Side-chain substitutions in a minibinder against ArsD

The starting design is a 78-residue minibinder that lays its second and third helices against the arsenical resistance operon transcriptional repressor ArsD from Chloroflexota. The target sequence may be one domain of that protein.

Target sequence: MKHKKLAIFEGTMCCDSGVCGVEPDKILVEFADTLKKLKKDYPEMQIQRANMSHNLDVYRQNLDILQMIKAKGVGILPIISIDGNIISQQKYMKYEELKQALEA

Starting design: SEEEELKELIKEAKELLPLLKNAGLYTEAIAIEFFILMLEEFLKKGGKPSPREMAYIVKEFKKQLKDFRKEFKKKEKQ

All structures here are computed, and each effect on binding is a prediction drawn from the modelled interface, with nothing measured. Target residues are always marked as such; all others belong to the binder.

On helix 2, I30, F34, F35 and M38 cover a largely nonpolar surface that includes target M52, L56, Y59, L63 and L66, while E33 forms a salt bridge with target K70. Helix 3 makes more polar contacts: E60 hydrogen-bonds to the backbone of target L56, and Q64 to target D57 and R60. Each mutant is built on and compared with the parent sequence, meaning the best design so far.

1. True or false: M38V+E53Q would favor binding relative to the starting design. False; predicted binding is far worse. In the parent, M38 reaches target G11, M52, V74 and L77, and E53 lies against target C14 and C15. The mutant has no reliable placement on the target. Short, branched valine may be unable to span methionine's contacts, but its effect cannot be separated from the loss of charge at position 53.

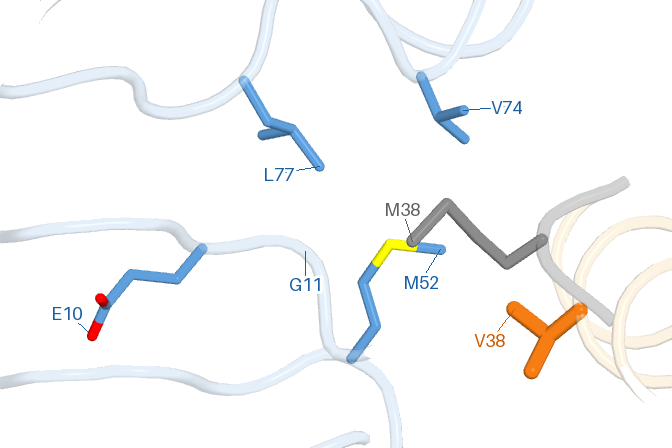
M38V, with the old side chain in gray, the new one in orange, and target E10, G11, M52, V74 and L77 in blue. The close-ups each come from a single predicted structure, whose polar contacts are dashed; some don't hold up in repeat predictions, and the text doesn't count them.

2. Is there any binding benefit from T27K? Yes, a predicted benefit, and this mutant becomes the parent sequence. Threonine and lysine both rest on target L63 from helix 2, so the local contact does not explain the gain. Elsewhere, F61 now meets target M52 and L56, L39 eases off target M52, and E60 no longer sits near the like charge of target D57. A subtle resettling of the interface may be responsible.

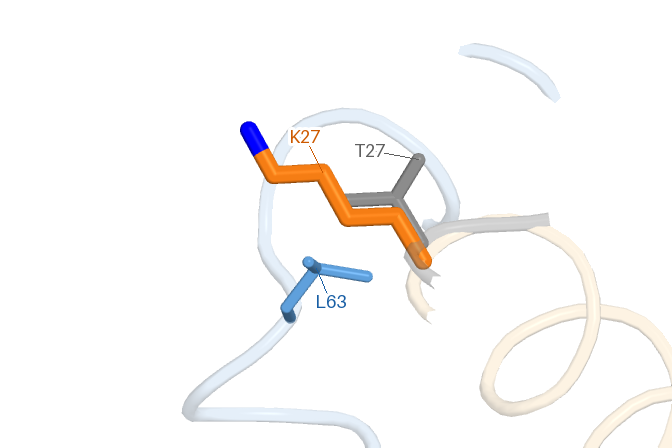
T27K beside target L63.

3. Would you keep the A31L mutant or drop it? Drop it; predicted binding suffers greatly. A31, on helix 2, only grazes target R60 and L66, whereas leucine presses on both and on target L63. Although M38 and L39 gain contacts, F35 loses target R60, and F42 and I57 lose target M52. The extra bulk probably disturbs the fit of the surrounding side chains.

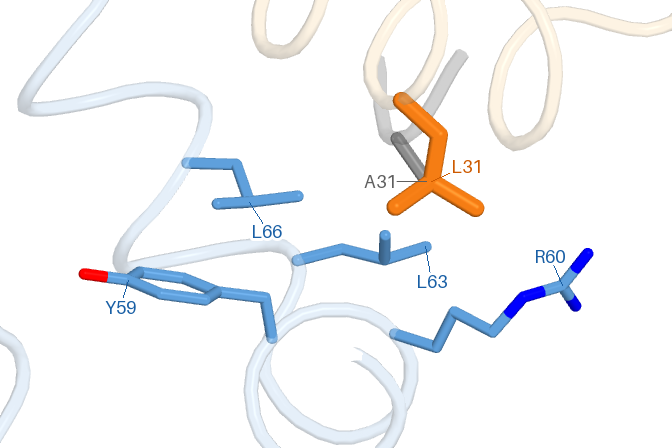
A31L among target Y59, R60, L63 and L66.

4. True or false: F34M+Q64S would improve on the parent sequence. False; it is predicted to disfavor binding strongly. F34 normally fits against target Y59, L66 and I69, while Q64 links target D57 and R60. No dependable complex emerges for the mutant. Methionine lacks the flat ring and serine has much less reach than glutamine, so either substitution could be at fault.

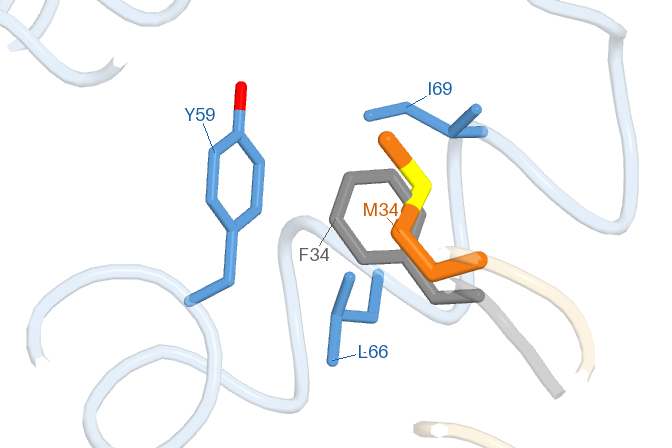
F34M with target Y59, L66 and I69.

5. Does binding gain anything from F35L+L37M? Nothing; the pair is a large predicted liability. On the parent's helix 2, F35 covers target L56 and R60, and L37 touches target V74. How the mutant would sit is uncertain. Both replacements are still hydrophobic, which suggests that shape matters at one or both sites.

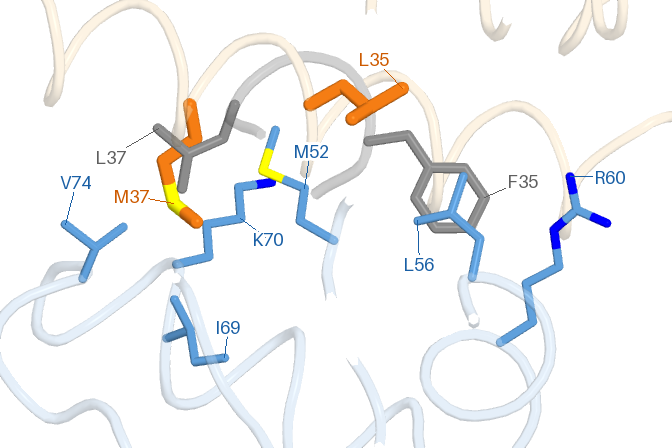
F35L+L37M near target L56, R60, K70 and V74.

6. Is Q64R+F68W one to keep or to drop? Drop it; modelled binding falls sharply. Q64 and F68 both meet target R60 from helix 3, the first through a hydrogen bond and the second through packing. The mutant finds no convincing position. Arginine might repel target R60, and tryptophan might crowd it, but neither is tested alone.

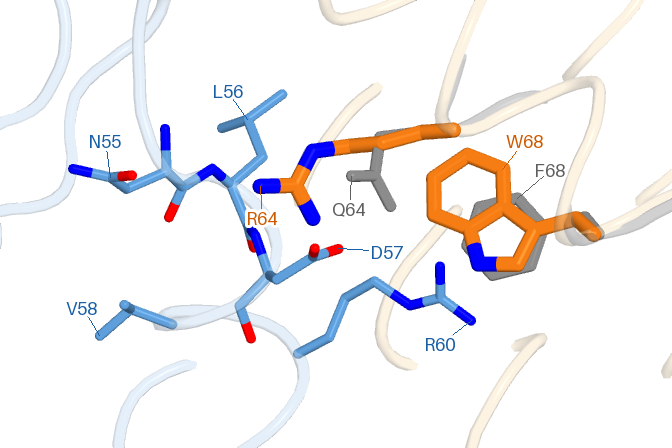
Q64R+F68W overlaid on the parent's pose, with target L56, D57 and R60.

7. True or false: F61L would favor binding to the target. False; binding is expected to be much weaker. From helix 3, F61 contacts target M52 and L56, and with leucine there the binder cannot be placed with confidence. This single substitution preserves nonpolar character, so the ring's size or shape appears to be what the site needs.

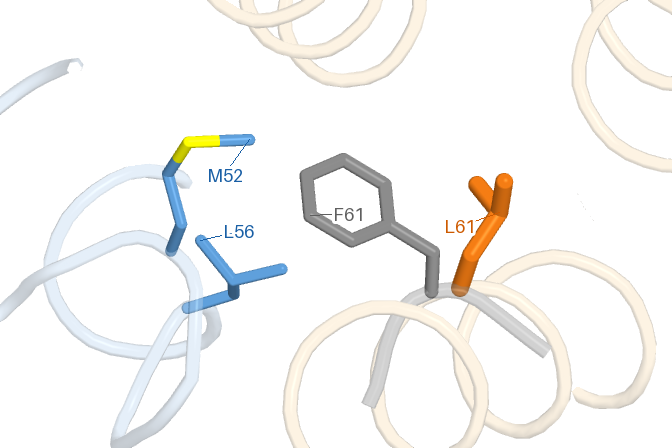
F61L overlaid on the parent's pose, with target M52 and L56.

8. Any binding benefit from I57T+F61V? None; the prediction is a heavy loss. I57 lies on target M52 and S53, and threonine trades that packing for a hydrogen bond to the backbone of target S53. V61 loses target M52 and scarcely reaches target L56. The binder shifts, and F35 leaves target L56 and R60. The new bond seems a poor return for the lost nonpolar coverage, in keeping with F61L.

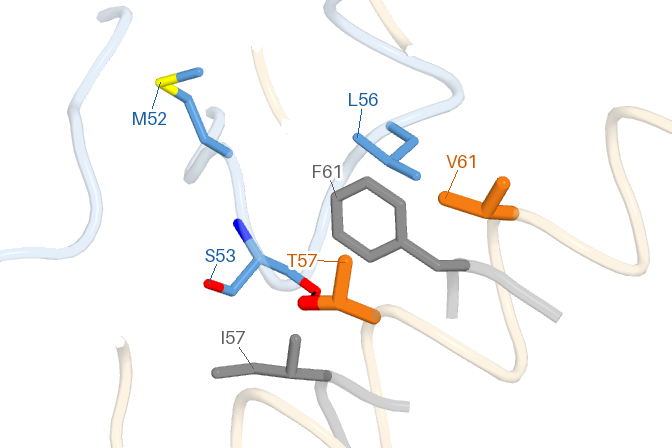
I57T+F61V alongside target M52, S53 and L56.

9. Would you keep Q64E or drop it? Drop it; computed binding is far poorer. Q64 leans on target L56 and hydrogen-bonds to target D57 and R60, but the mutant has no well-defined bound arrangement. Glutamine's amide can both donate and accept hydrogen bonds, suiting this acid and base pair. Glutamate is similar in size but loses the donor, and its charge may repel target D57.

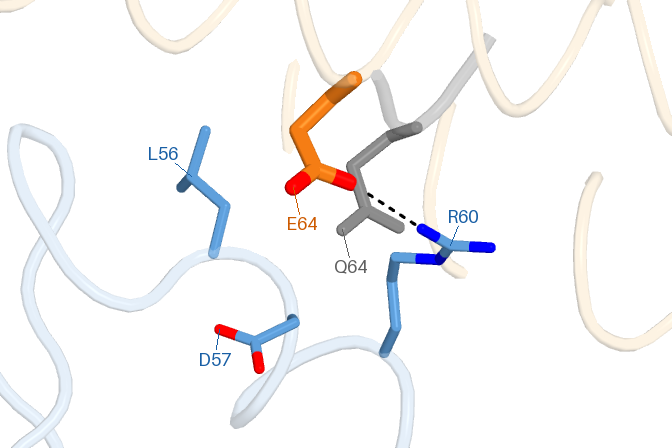
Q64E facing target L56, D57 and R60.

10. True or false: relative to the parent sequence, M38R+K45Q would help binding. False; predicted binding deteriorates greatly. In the parent, M38 sits against target G11 and M52, and K45, farther along helix 2, touches target C15. The mutant's contacts cannot be read reliably. Putting arginine's charge in a nonpolar site is plausibly costly, though K45Q may contribute.

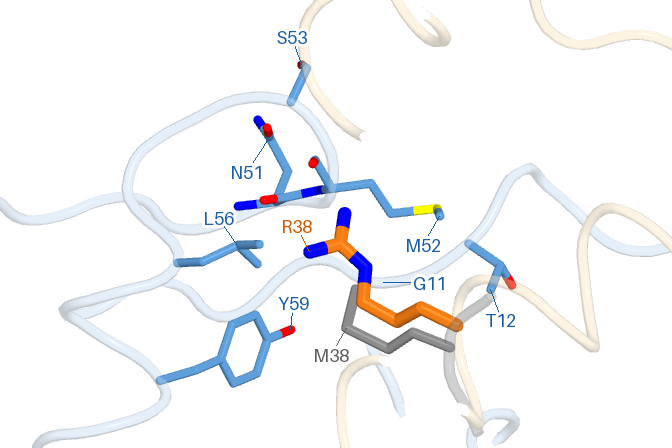
M38R overlaid on the parent's pose, with target G11, T12, M52 and Y59.

11. Does L39W bring a binding benefit? No, it is a major predicted liability. Leucine at this helix 2 position only brushes target M52, and tryptophan does no more. The changes lie elsewhere: E33 and L37 pick up packing with target K70 and F34 with target M52, while I30 loses target L66, and L37 and E41 lose target V74. The large ring may unsettle the helix without adding useful contact of its own.

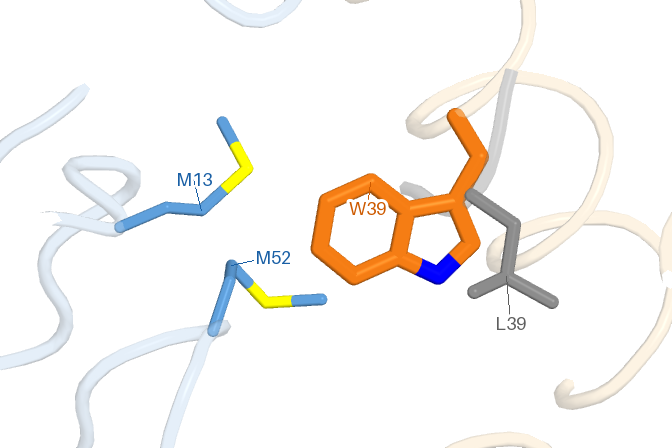
L39W near target M13 and M52.

12. Should F34H be kept or dropped? Dropped; expected binding suffers badly. F34 nestles among target Y59, L66 and I69, and the histidine mutant yields no trustworthy complex. Histidine is aromatic too, but smaller and more polar. Together with the earlier mutant containing F34M, this suggests that the patch prefers a full-sized nonpolar ring.

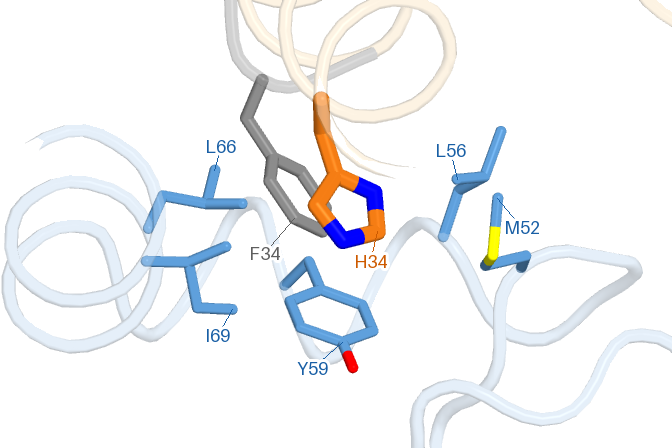
F34H amid target M52, L56, Y59, L66 and I69.

13. True or false: E41T+I57L would strengthen binding. False; it is predicted to weaken binding a great deal. E41 on helix 2 rests against target V74, and I57 on helix 3 against target M52 and S53. The mutant's position is unresolved. Threonine shortens one side chain and leucine moves the branch point of the other, and either could spoil a close fit.

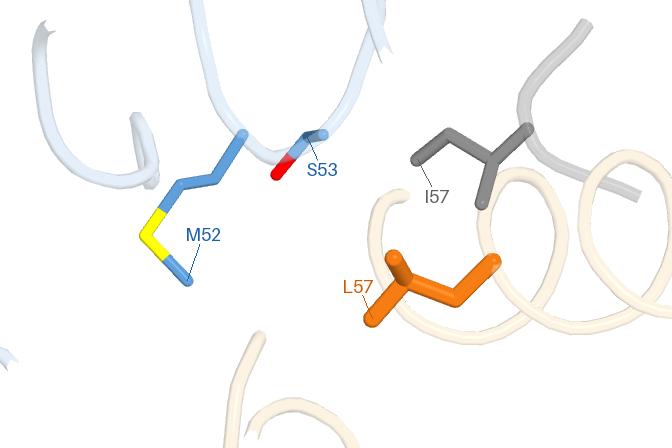
I57L next to target M52 and S53.

14. Is there any benefit to binding from Y56Q+E60N? Yes, a large predicted benefit, and both join T27K in the parent sequence. Y56 lies against target S53, which Q56 hardly reaches. N60 keeps E60's packing with target L56 but exchanges the hydrogen bond to that residue's backbone for bonds to the backbone of target M52 and S53. Unlike glutamate, asparagine can donate to backbone carbonyls, which may suit this loop, although neither substitution is tested alone. Meanwhile F35 gains target Y59, and target D57 loses both its salt bridge with K63 and its closeness to the like-charged D67.

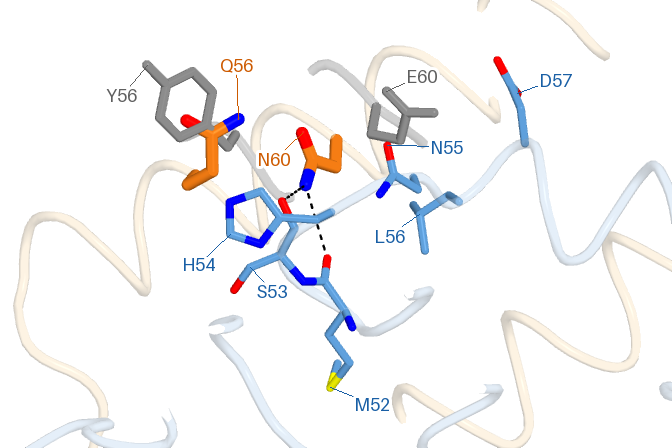
Y56Q+E60N along target M52, S53, H54 and L56.

15. Would you keep or drop Q64E+K73E? Drop it; predicted binding suffers. E64 stays on target L56 and forms a salt bridge with target R60, but glutamine's bond to target D57 is gone, and F35 loses target L56. Position 73 on helix 3 has no lasting target contact before or after. Q64E is the likelier cause, given its earlier result alone, though an indirect effect of K73E remains possible.

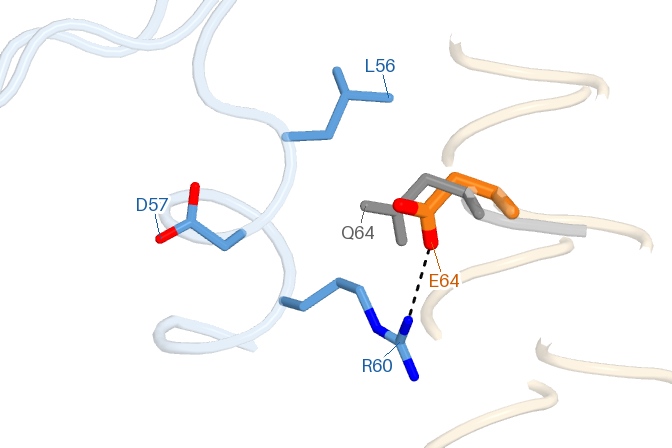
Q64E with target L56, D57 and R60.

16. True or false: M38V+Q64E would favor binding over the parent sequence. False; computed binding is far worse. M38 now contacts target M52 and Y59, and Q64 still bridges target D57 and R60. The mutant has no credible bound position. The loss exceeds that of the previous mutant, hinting that valine adds a cost, but M38V is never tried by itself.

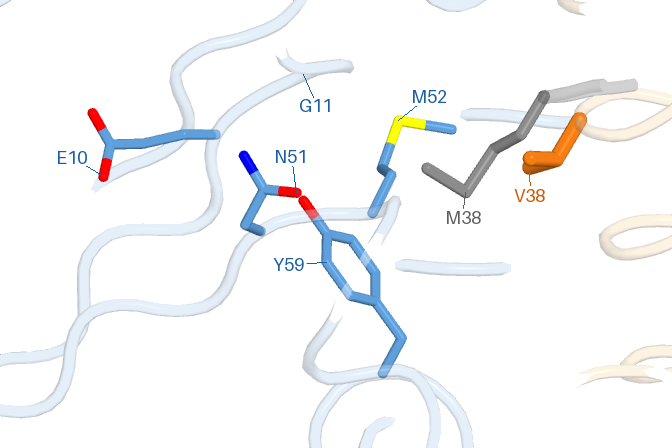
M38V near target G11, N51, M52 and Y59.

17. Any gain in binding from I30L+Q64E? None; the pair is a predicted liability. L30 retains isoleucine's contacts with target L63, L66 and Q67 and adds target K70. E64 again pairs with target R60 while giving up target D57. F35 and M38 also lose target Y59, and N60 loses target L56. With Q64E present, the effect of I30L itself remains unknown.

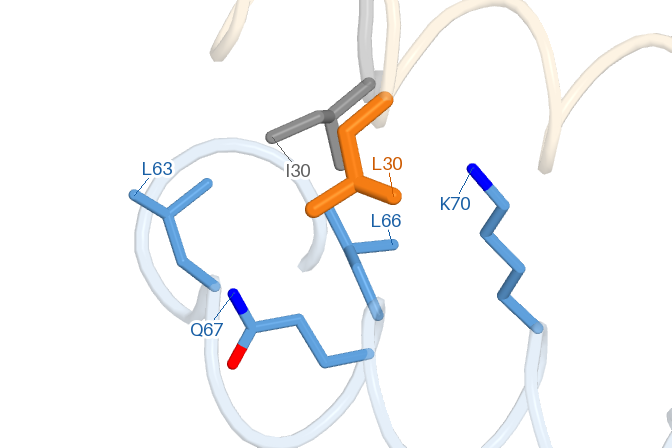
I30L against target L63, L66, Q67 and K70.

The best design overall is T27K+Y56Q+E60N. Its interface is modelled with confidence, and it is predicted to bind far better than the starting design.

Final design: SEEEELKELIKEAKELLPLLKNAGLYKEAIAIEFFILMLEEFLKKGGKPSPREMAQIVKNFKKQLKDFRKEFKKKEKQ

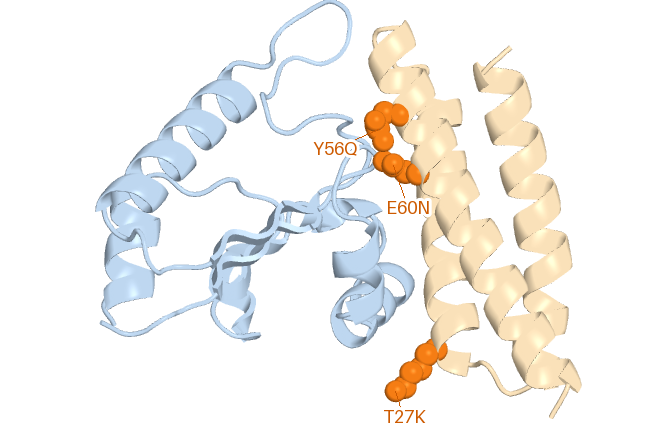
The whole final complex, with the target in pale blue, the binder in pale orange and the side chains of T27K+Y56Q+E60N as orange spheres.

The predictions favor a closely fitted nonpolar center. That means phenylalanine at 34 against target Y59, L66 and I69, and at 61 against target M52 and L56, both supported by single substitutions. They also favor retaining the ring of F35, the long, uncharged M38 and the branched I57, although that evidence comes from paired substitutions.

Around this center, the predictions favor neutral amides on helix 3: glutamine at 64 to engage both target D57 and R60, and asparagine at 60, accompanied by glutamine at 56, to bond with the backbone of target M52 and S53. Lysine is preferred to threonine at 27, beside target L63. They argue against added bulk at 31 or 39, a smaller or more polar side chain at 34, a smaller one at 61, and a charge at 64, even when it creates a salt bridge.